# A nanobody against an Aliagarivorans nuclear transport factor 2 family protein

The starting design was a nanobody seated mainly against the N-terminal helices of a nuclear transport factor 2 family protein from Aliagarivorans. All structures and changes in binding described here were computed, and none was measured.

Target sequence: MIPLIETLEERLRLAMLYSDTTELSELLADDLVFTNHLGQRMDKLQELDFHRERLFLFHNIELEAMQISPIQQAAVVVVTAQISGMFDGEQANGRFGFSRVWVERNGRWQVLVAHSSLITE

Starting nanobody: QVQLQESGGGLVQAGGSLRLSCKASGITVSDNTMTWYRQAPGKERELVALIIPSGPSGTVDSVKGRFTISRDNVQNTVYLEMNNLKPEDTAVYYCNALPFGTSIEYWGQGTQVTVSS

Here is the predicted structure of the unmutated complex.
Amino acid sequence: MIPLIETLEERLRLAMLYSDTTELSELLADDLVFTNHLGQRMDKLQELDFHRERLFLFHNIELEAMQISPIQQAAVVVVTAQISGMFDGEQANGRFGFSRVWVERNGRWQVLVAHSSLITE
Amino acid sequence: QVQLQESGGGLVQAGGSLRLSCKASGITVSDNTMTWYRQAPGKERELVALIIPSGPSGTVDSVKGRFTISRDNVQNTVYLEMNNLKPEDTAVYYCNALPFGTSIEYWGQGTQVTVSS
Repeated sequence: MIPLIETLEERLRLAMLYSDTTELSELLADDLVFTNHLGQRMDKLQELDFHRERLFLFHNIELEAMQISPIQQAAVVVVTAQISGMFDGEQANGRFGFSRVWVERNGRWQVLVAHSSLITE
Repeated sequence: QVQLQESGGGLVQAGGSLRLSCKASGITVSDNTMTWYRQAPGKERELVALIIPSGPSGTVDSVKGRFTISRDNVQNTVYLEMNNLKPEDTAVYYCNALPFGTSIEYWGQGTQVTVSS
């Protein structure tokens, strides 16, 4: 399971970095709940629309300190992301903590829950 | 029937280069996430590199700058170009395909890479 989750995380990283909405639609659950670093709650359609409308513009995403905790048909990922880019017209450069829950349903793995926060020194 | 056939492994001295190939049939490499994994003796299988359908690719930090994944959509083949090889790169390398809409993976038989010091 851990190598598969690492592959899924890399797919997600590439999809976010290149705004690949076809890949994101495959990786994000229809019932996704994402709380971003500003405390705003977003669903799958909003996430896809922000990429389509270029409100998410990533220049670099580097993942570090990834911790994967498999639990039967789910996996909890805690990871630090070094990001440079723009979010809704504002710079979003910095280190961000992410928690993601991947679930296997109907023969596919998708992100069901995600939460991010800015890491301050 | 989906088949993945790896080739290009062998014995090489440290600092050397190898190019692995994965010829696919029964699937189209440009429609799937194509991944290279490796497994060293006594260790768990680990991700090395992948390429997603739209074209972007990634590698793990331990091989970044040394290994490059690519594909030839006409030949339906995925490559792993390995440069500046180190003894710790010694492993069986596996080609993997993960089709959209499923968690069912397809695996090749693996090809041995041995890097001597």

Numbering runs sequentially along each chain, without an antibody scheme. The binder's framework residues Tyr37 and Leu47 met target Pro3, Glu6 and Thr7, while Thr33 of CDR1 engaged target Arg11. CDR2 lay along the helix from target Thr7 to Tyr18 and reached Asp20 and Glu23. CDR3 bridged from target Thr22 and Glu26 to Glu104 and Gly107.

## The CDR2 loop

The first candidate combined Pro53→Ala and Ser57→Thr, whose original residues only grazed target Glu23 and Leu14, respectively. With these substitutions, the predicted interaction was reinforced, and the candidate became the running best. Ala53 made no steady contact and Thr57 still only brushed Leu14, so the contacts did not explain the gain, and neither substitution could be credited alone.

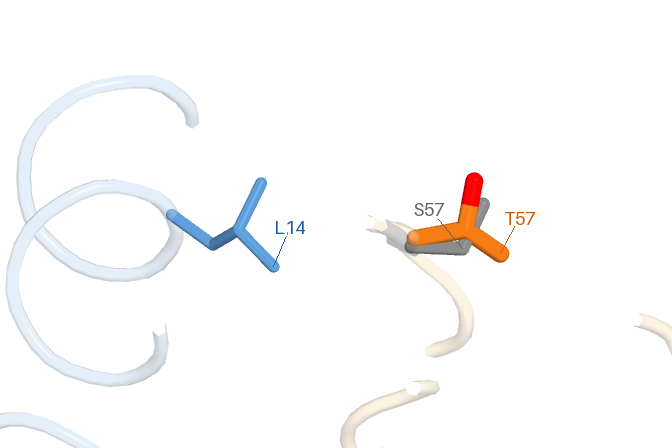
Ser57→Thr beside target Leu14, with the old side chain gray, the new one orange and the target blue. Each close-up shows one of several predicted models, with close polar atoms joined by dashes; the description keeps to bonds found in a majority of the models.

Ser54→Arg replaced a serine that hydrogen-bonded to target Asp20. For this variant, expected binding was far weaker than the running best's, and no reliable pose emerged. Although arginine complements aspartate in charge, it was probably too long for a spot where a short hydroxyl already reached its partner.

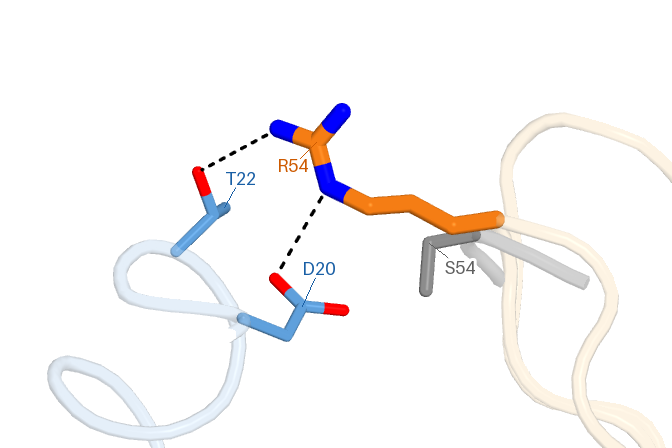
Ser54→Arg with target Asp20 and Thr22.

## CDR3 at the Gly107 loop and CDR2 on the first helix

Thr102→Ser trimmed a CDR3 residue that lightly touched target Gly107 and Arg108. Modelled in complex with the target, the variant seemed no different as a binder and was not kept. Serine made the same glancing contacts, suggesting that the methyl group mattered little in this setting.

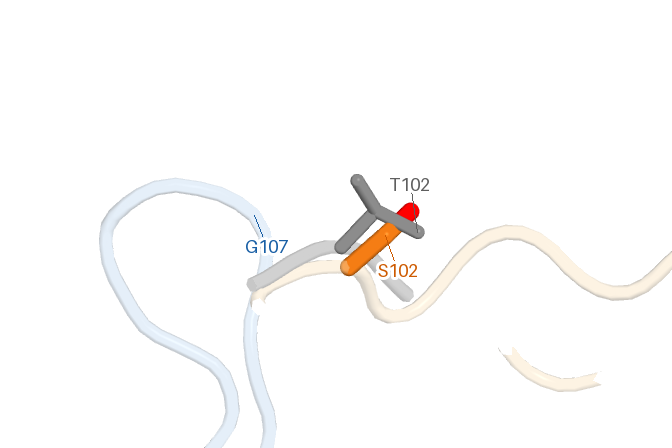
Thr102→Ser beside target Gly107.

Next came Ser103→Leu. The serine hydrogen-bonded to target Glu104, rested against Glu104 and Trp109, and shared a backbone hydrogen bond with Gly107. The substitution undermined the predicted interaction. Leucine kept the backbone bond and packed against Gly107 and Trp109, but this apparently could not repay the lost bond to Glu104.

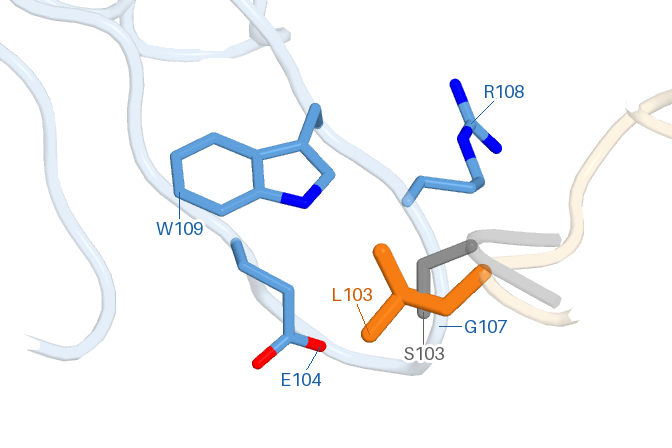
Ser103→Leu among target Glu104, Gly107, Arg108 and Trp109.

In CDR2, Leu50→Glu changed a side chain lying against target Thr7 and Glu10. Binding was expected to fall far below that of the running best. The complex could not be placed with confidence, plausibly because the new carboxylate would face that of Glu10.

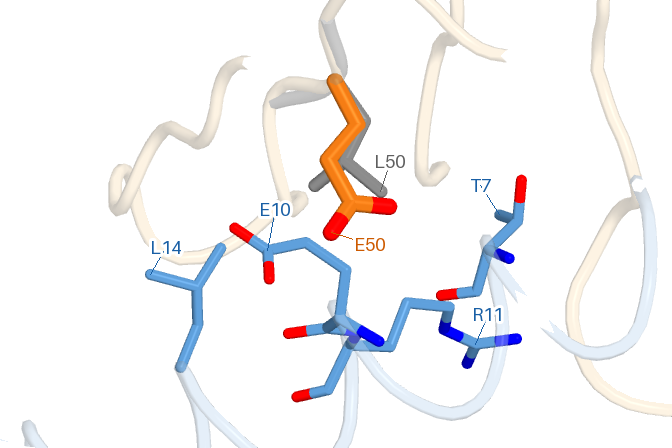
Leu50→Glu laid onto the earlier pose, with target Thr7, Glu10, Arg11 and Leu14.

Ser103→Ile returned to the serine bonded to target Glu104 and Gly107. In the modelled complex, this variant looked like a weaker binder. Isoleucine made neither hydrogen bond and only skimmed Gly107. Like leucine it lacked a hydroxyl, and its branching near the main chain may also have disturbed the backbone pairing.

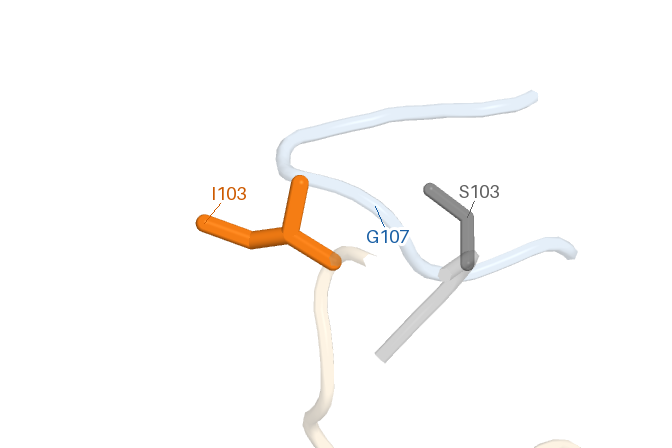
Ser103→Ile near target Gly107, with the old binder laid onto the new pose.

Leu50→Tyr put an aromatic ring where leucine met target Thr7 and Glu10. The change severely undermined the computed interaction and left the pose uncertain. The space against the helix was probably too shallow for so large and rigid a group.

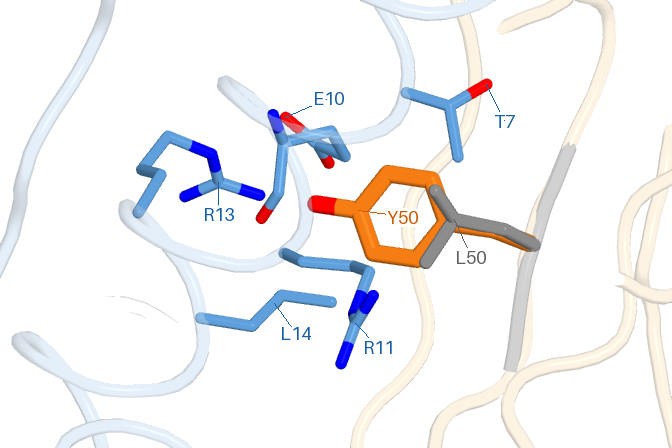
Leu50→Tyr laid onto the earlier pose, with target Thr7, Glu10, Arg11, Arg13 and Leu14.

## CDR1 opposite target Arg11

Thr33→Trp replaced a threonine that both hydrogen-bonded to target Arg11 and packed against it. Predicted binding was much weaker than the running best's. There was no dependable pose to inspect, but the indole would remove the hydroxyl and likely crowd the helix.

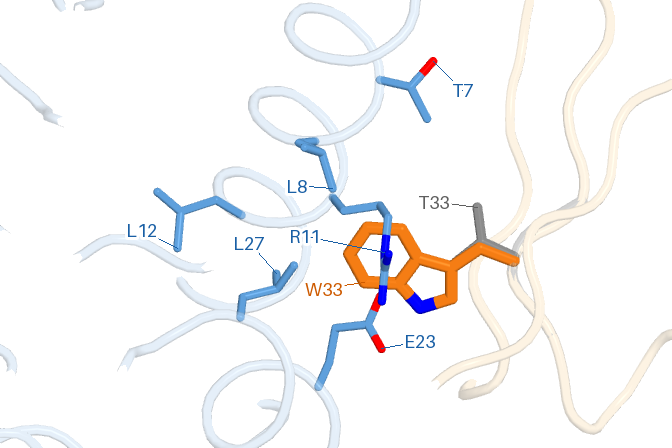
Thr33→Trp laid onto the earlier pose, with target residues including Thr7, Leu8, Arg11 and Glu23.

Thr33→Arg exchanged the same partner of target Arg11 for a long, basic side chain. When modelled, the variant appeared a far weaker binder, with no convincing placement. Bulk could account for both results at this position, and here repulsion from Arg11 may have added to it.

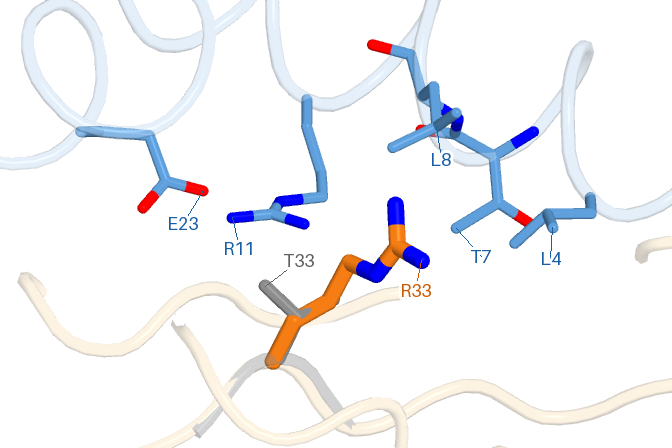
Thr33→Arg laid onto the earlier pose, with target Leu4, Thr7, Leu8, Arg11 and Glu23.

## CDR3 and CDR2 around the helical face

Phe100→Leu altered the CDR3 residue resting on target Glu26. The predicted interaction was undisturbed, and phenylalanine stayed. Leucine also leaned on Glu26, although binder Ser103 lost its packing against target Glu104. An aromatic ring seemed dispensable here.

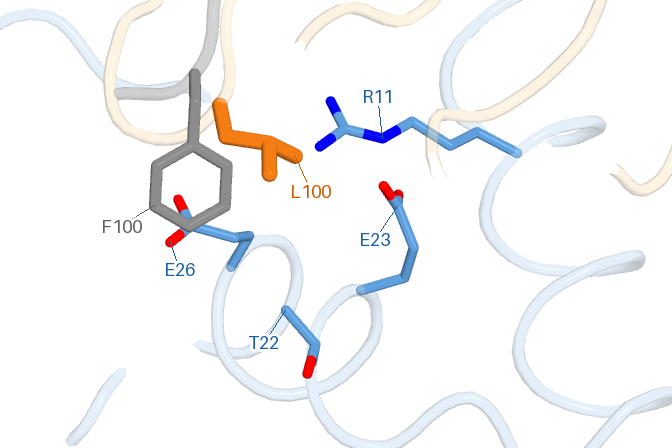
Phe100→Leu with target Arg11, Thr22, Glu23 and Glu26.

Leu50→Thr placed a smaller, more polar residue where leucine touched target Thr7 and Glu10. For this variant, expected binding was stronger, and it became the running best. Thr50 packed against target Glu10 and Leu14. Elsewhere, binder Leu98 gained contact with target Thr7 and Leu8, and binder Trp107 with target Pro3, while binder Thr33 stopped packing against target Arg11. The shorter side chain may have let the helix settle closer to the nanobody.

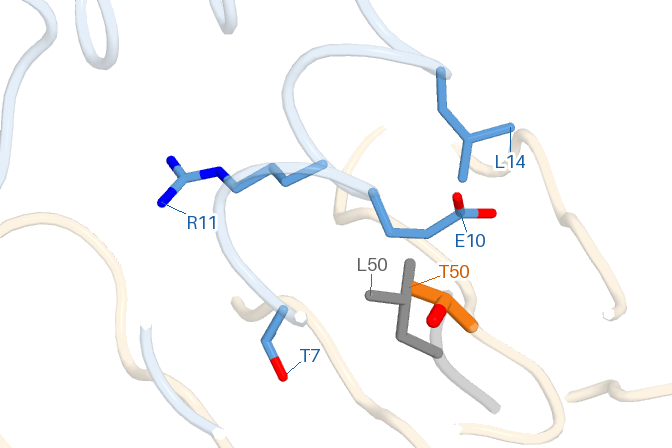
Leu50→Thr with target Thr7, Glu10, Arg11 and Leu14.

Thr102→Ser was then made on this background, where the threonine still only grazed target Gly107 and Arg108. The modelled variant seemed a stronger binder and was carried forward. Ser102 itself gained nothing, but binder Thr33 regained its packing on target Arg11, binder Tyr37 bonded to the backbone of target Thr7, and binder Phe100 reached target Glu23. Since the same substitution had been neutral earlier, its benefit apparently depended on Thr50, perhaps through a small shift in seating.

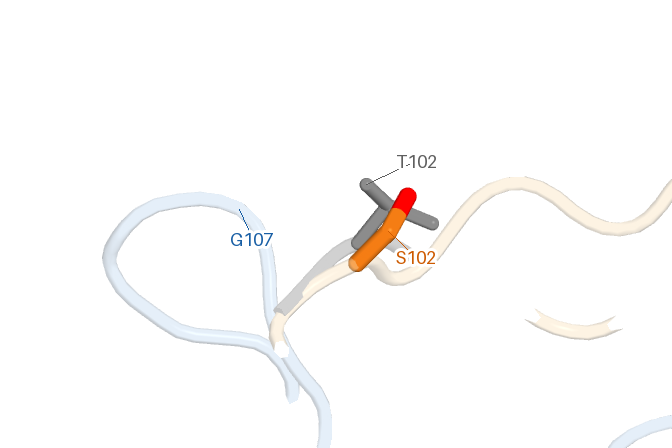
Thr102→Ser next to target Gly107.

Asn96→Gln lengthened a CDR3 residue that scarcely reached target Thr7. The substitution left the computed interaction essentially unchanged and was not adopted. Glutamine did hydrogen-bond to Thr7 and pack against it, but the cost of ordering and desolvating the longer side chain may have cancelled the benefit.

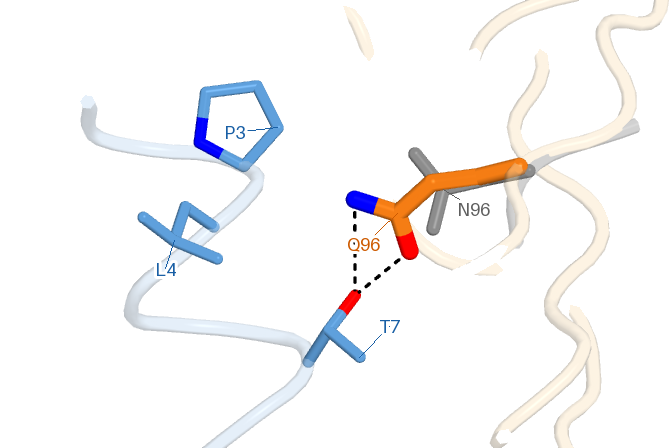
Asn96→Gln with target Pro3, Leu4 and Thr7.

## Along the helix from target Leu4 to Tyr18

Another candidate paired Thr50→Leu with Pro56→Val. The threonine had packed against target Glu10 and Leu14, and the proline against target Tyr18. Expected binding was far weaker than the running best's. Leu50 returned to target Thr7 and Glu10, Val56 touched Leu14 and Tyr18, and the backbone of binder Leu47 bonded to target Glu6. However, binder Ser54 lost its bond to target Asp20, Tyr37 its bond to the target's Thr7 backbone, and Ile52 its packing on target Leu14. CDR2 had probably shifted, though the substitutions' shares could not be separated.

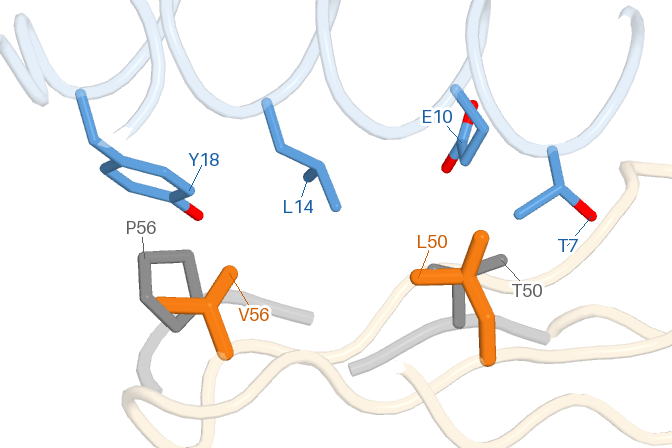
Thr50→Leu and Pro56→Val with target Thr7, Glu10, Leu14 and Tyr18.

Thr33→Ile came together with Leu98→His. The threonine lay against target Thr7 and Arg11, and the leucine against target Leu4, Thr7 and Leu8. Modelled with the target, this variant seemed a much weaker binder and had no trustworthy pose. Extra bulk at 33, a polar ring on a hydrophobic patch, or both could have been responsible.

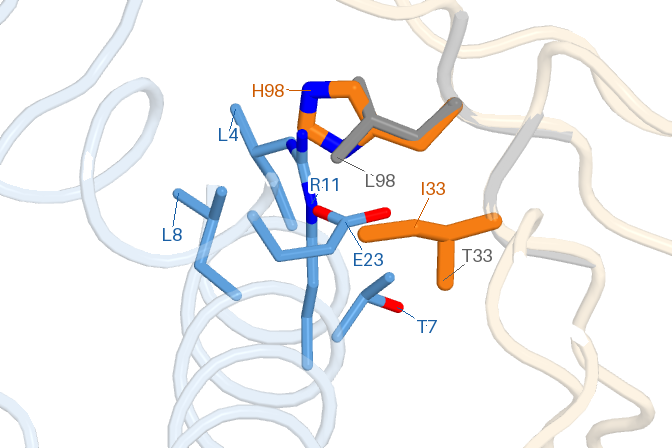
Thr33→Ile and Leu98→His laid onto the earlier pose, with target Leu4, Thr7, Leu8, Arg11 and Glu23.

Thr50→His and Pro56→Gly changed the residue on target Glu10 and Leu14 and the one on target Tyr18. Together they greatly undermined the predicted interaction, leaving its geometry unresolved. Histidine may have crowded the helix, as suspected for tyrosine, while glycine may have loosened CDR2. Neither was tried alone.

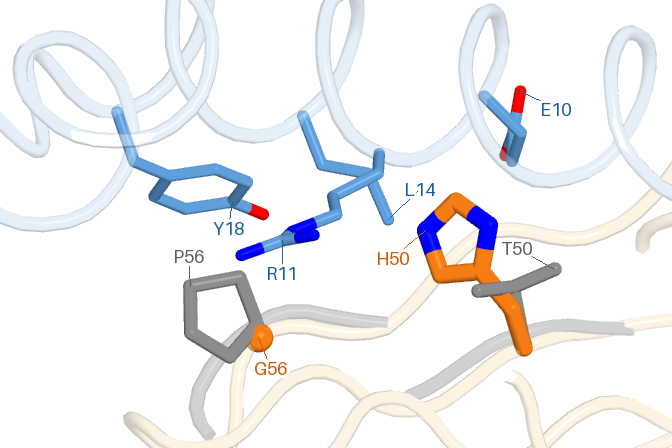
Thr50→His and Pro56→Gly laid onto the earlier pose, with target Glu10, Arg11, Leu14 and Tyr18.

## The whole interface

The best design overall carried Leu50→Thr, Pro53→Ala, Ser57→Thr and Thr102→Ser. It was predicted to bind far better than the starting nanobody, with a confidently modelled interface.

Final nanobody: QVQLQESGGGLVQAGGSLRLSCKASGITVSDNTMTWYRQAPGKERELVATIIASGPTGTVDSVKGRFTISRDNVQNTVYLEMNNLKPEDTAVYYCNALPFGSSIEYWGQGTQVTVSS

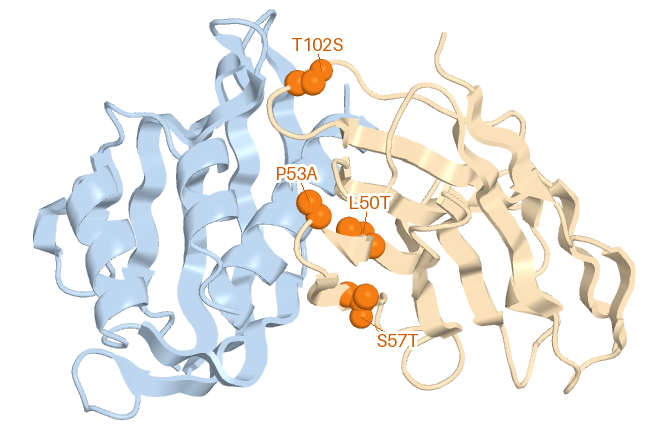
The final complex, with the target pale blue, the binder pale orange and side chains that differ from the start as orange spheres.

The predictions favored compact side chains facing the target's first helix. Threonine did best among those tried at binder position 50, against target Glu10 and Leu14, and at 33, against target Thr7 and Arg11. Larger hydrophobic residues surrounded them: binder Tyr37, Leu47, Leu98 and Trp107 covered the start of the helix, while Ile52 and Pro56 covered its far end, although none was varied alone.

At the edges, the predictions favored short hydrogen-bond donors, with Ser54 for target Asp20 and Ser103 for target Glu104, alongside backbone bonds to target Glu26 and Gly107. Binder position 100 accepted phenylalanine or leucine, Ala53 and Thr57 helped as a pair, and Ser102 helped only once Thr50 was present.

The models argued against rings or an acid at binder position 50, bulky residues at 33, arginine at 54 and branched hydrophobic residues at 103. Overall, they favored a close fit that preserved the short polar contacts over longer side chains reaching for new ones.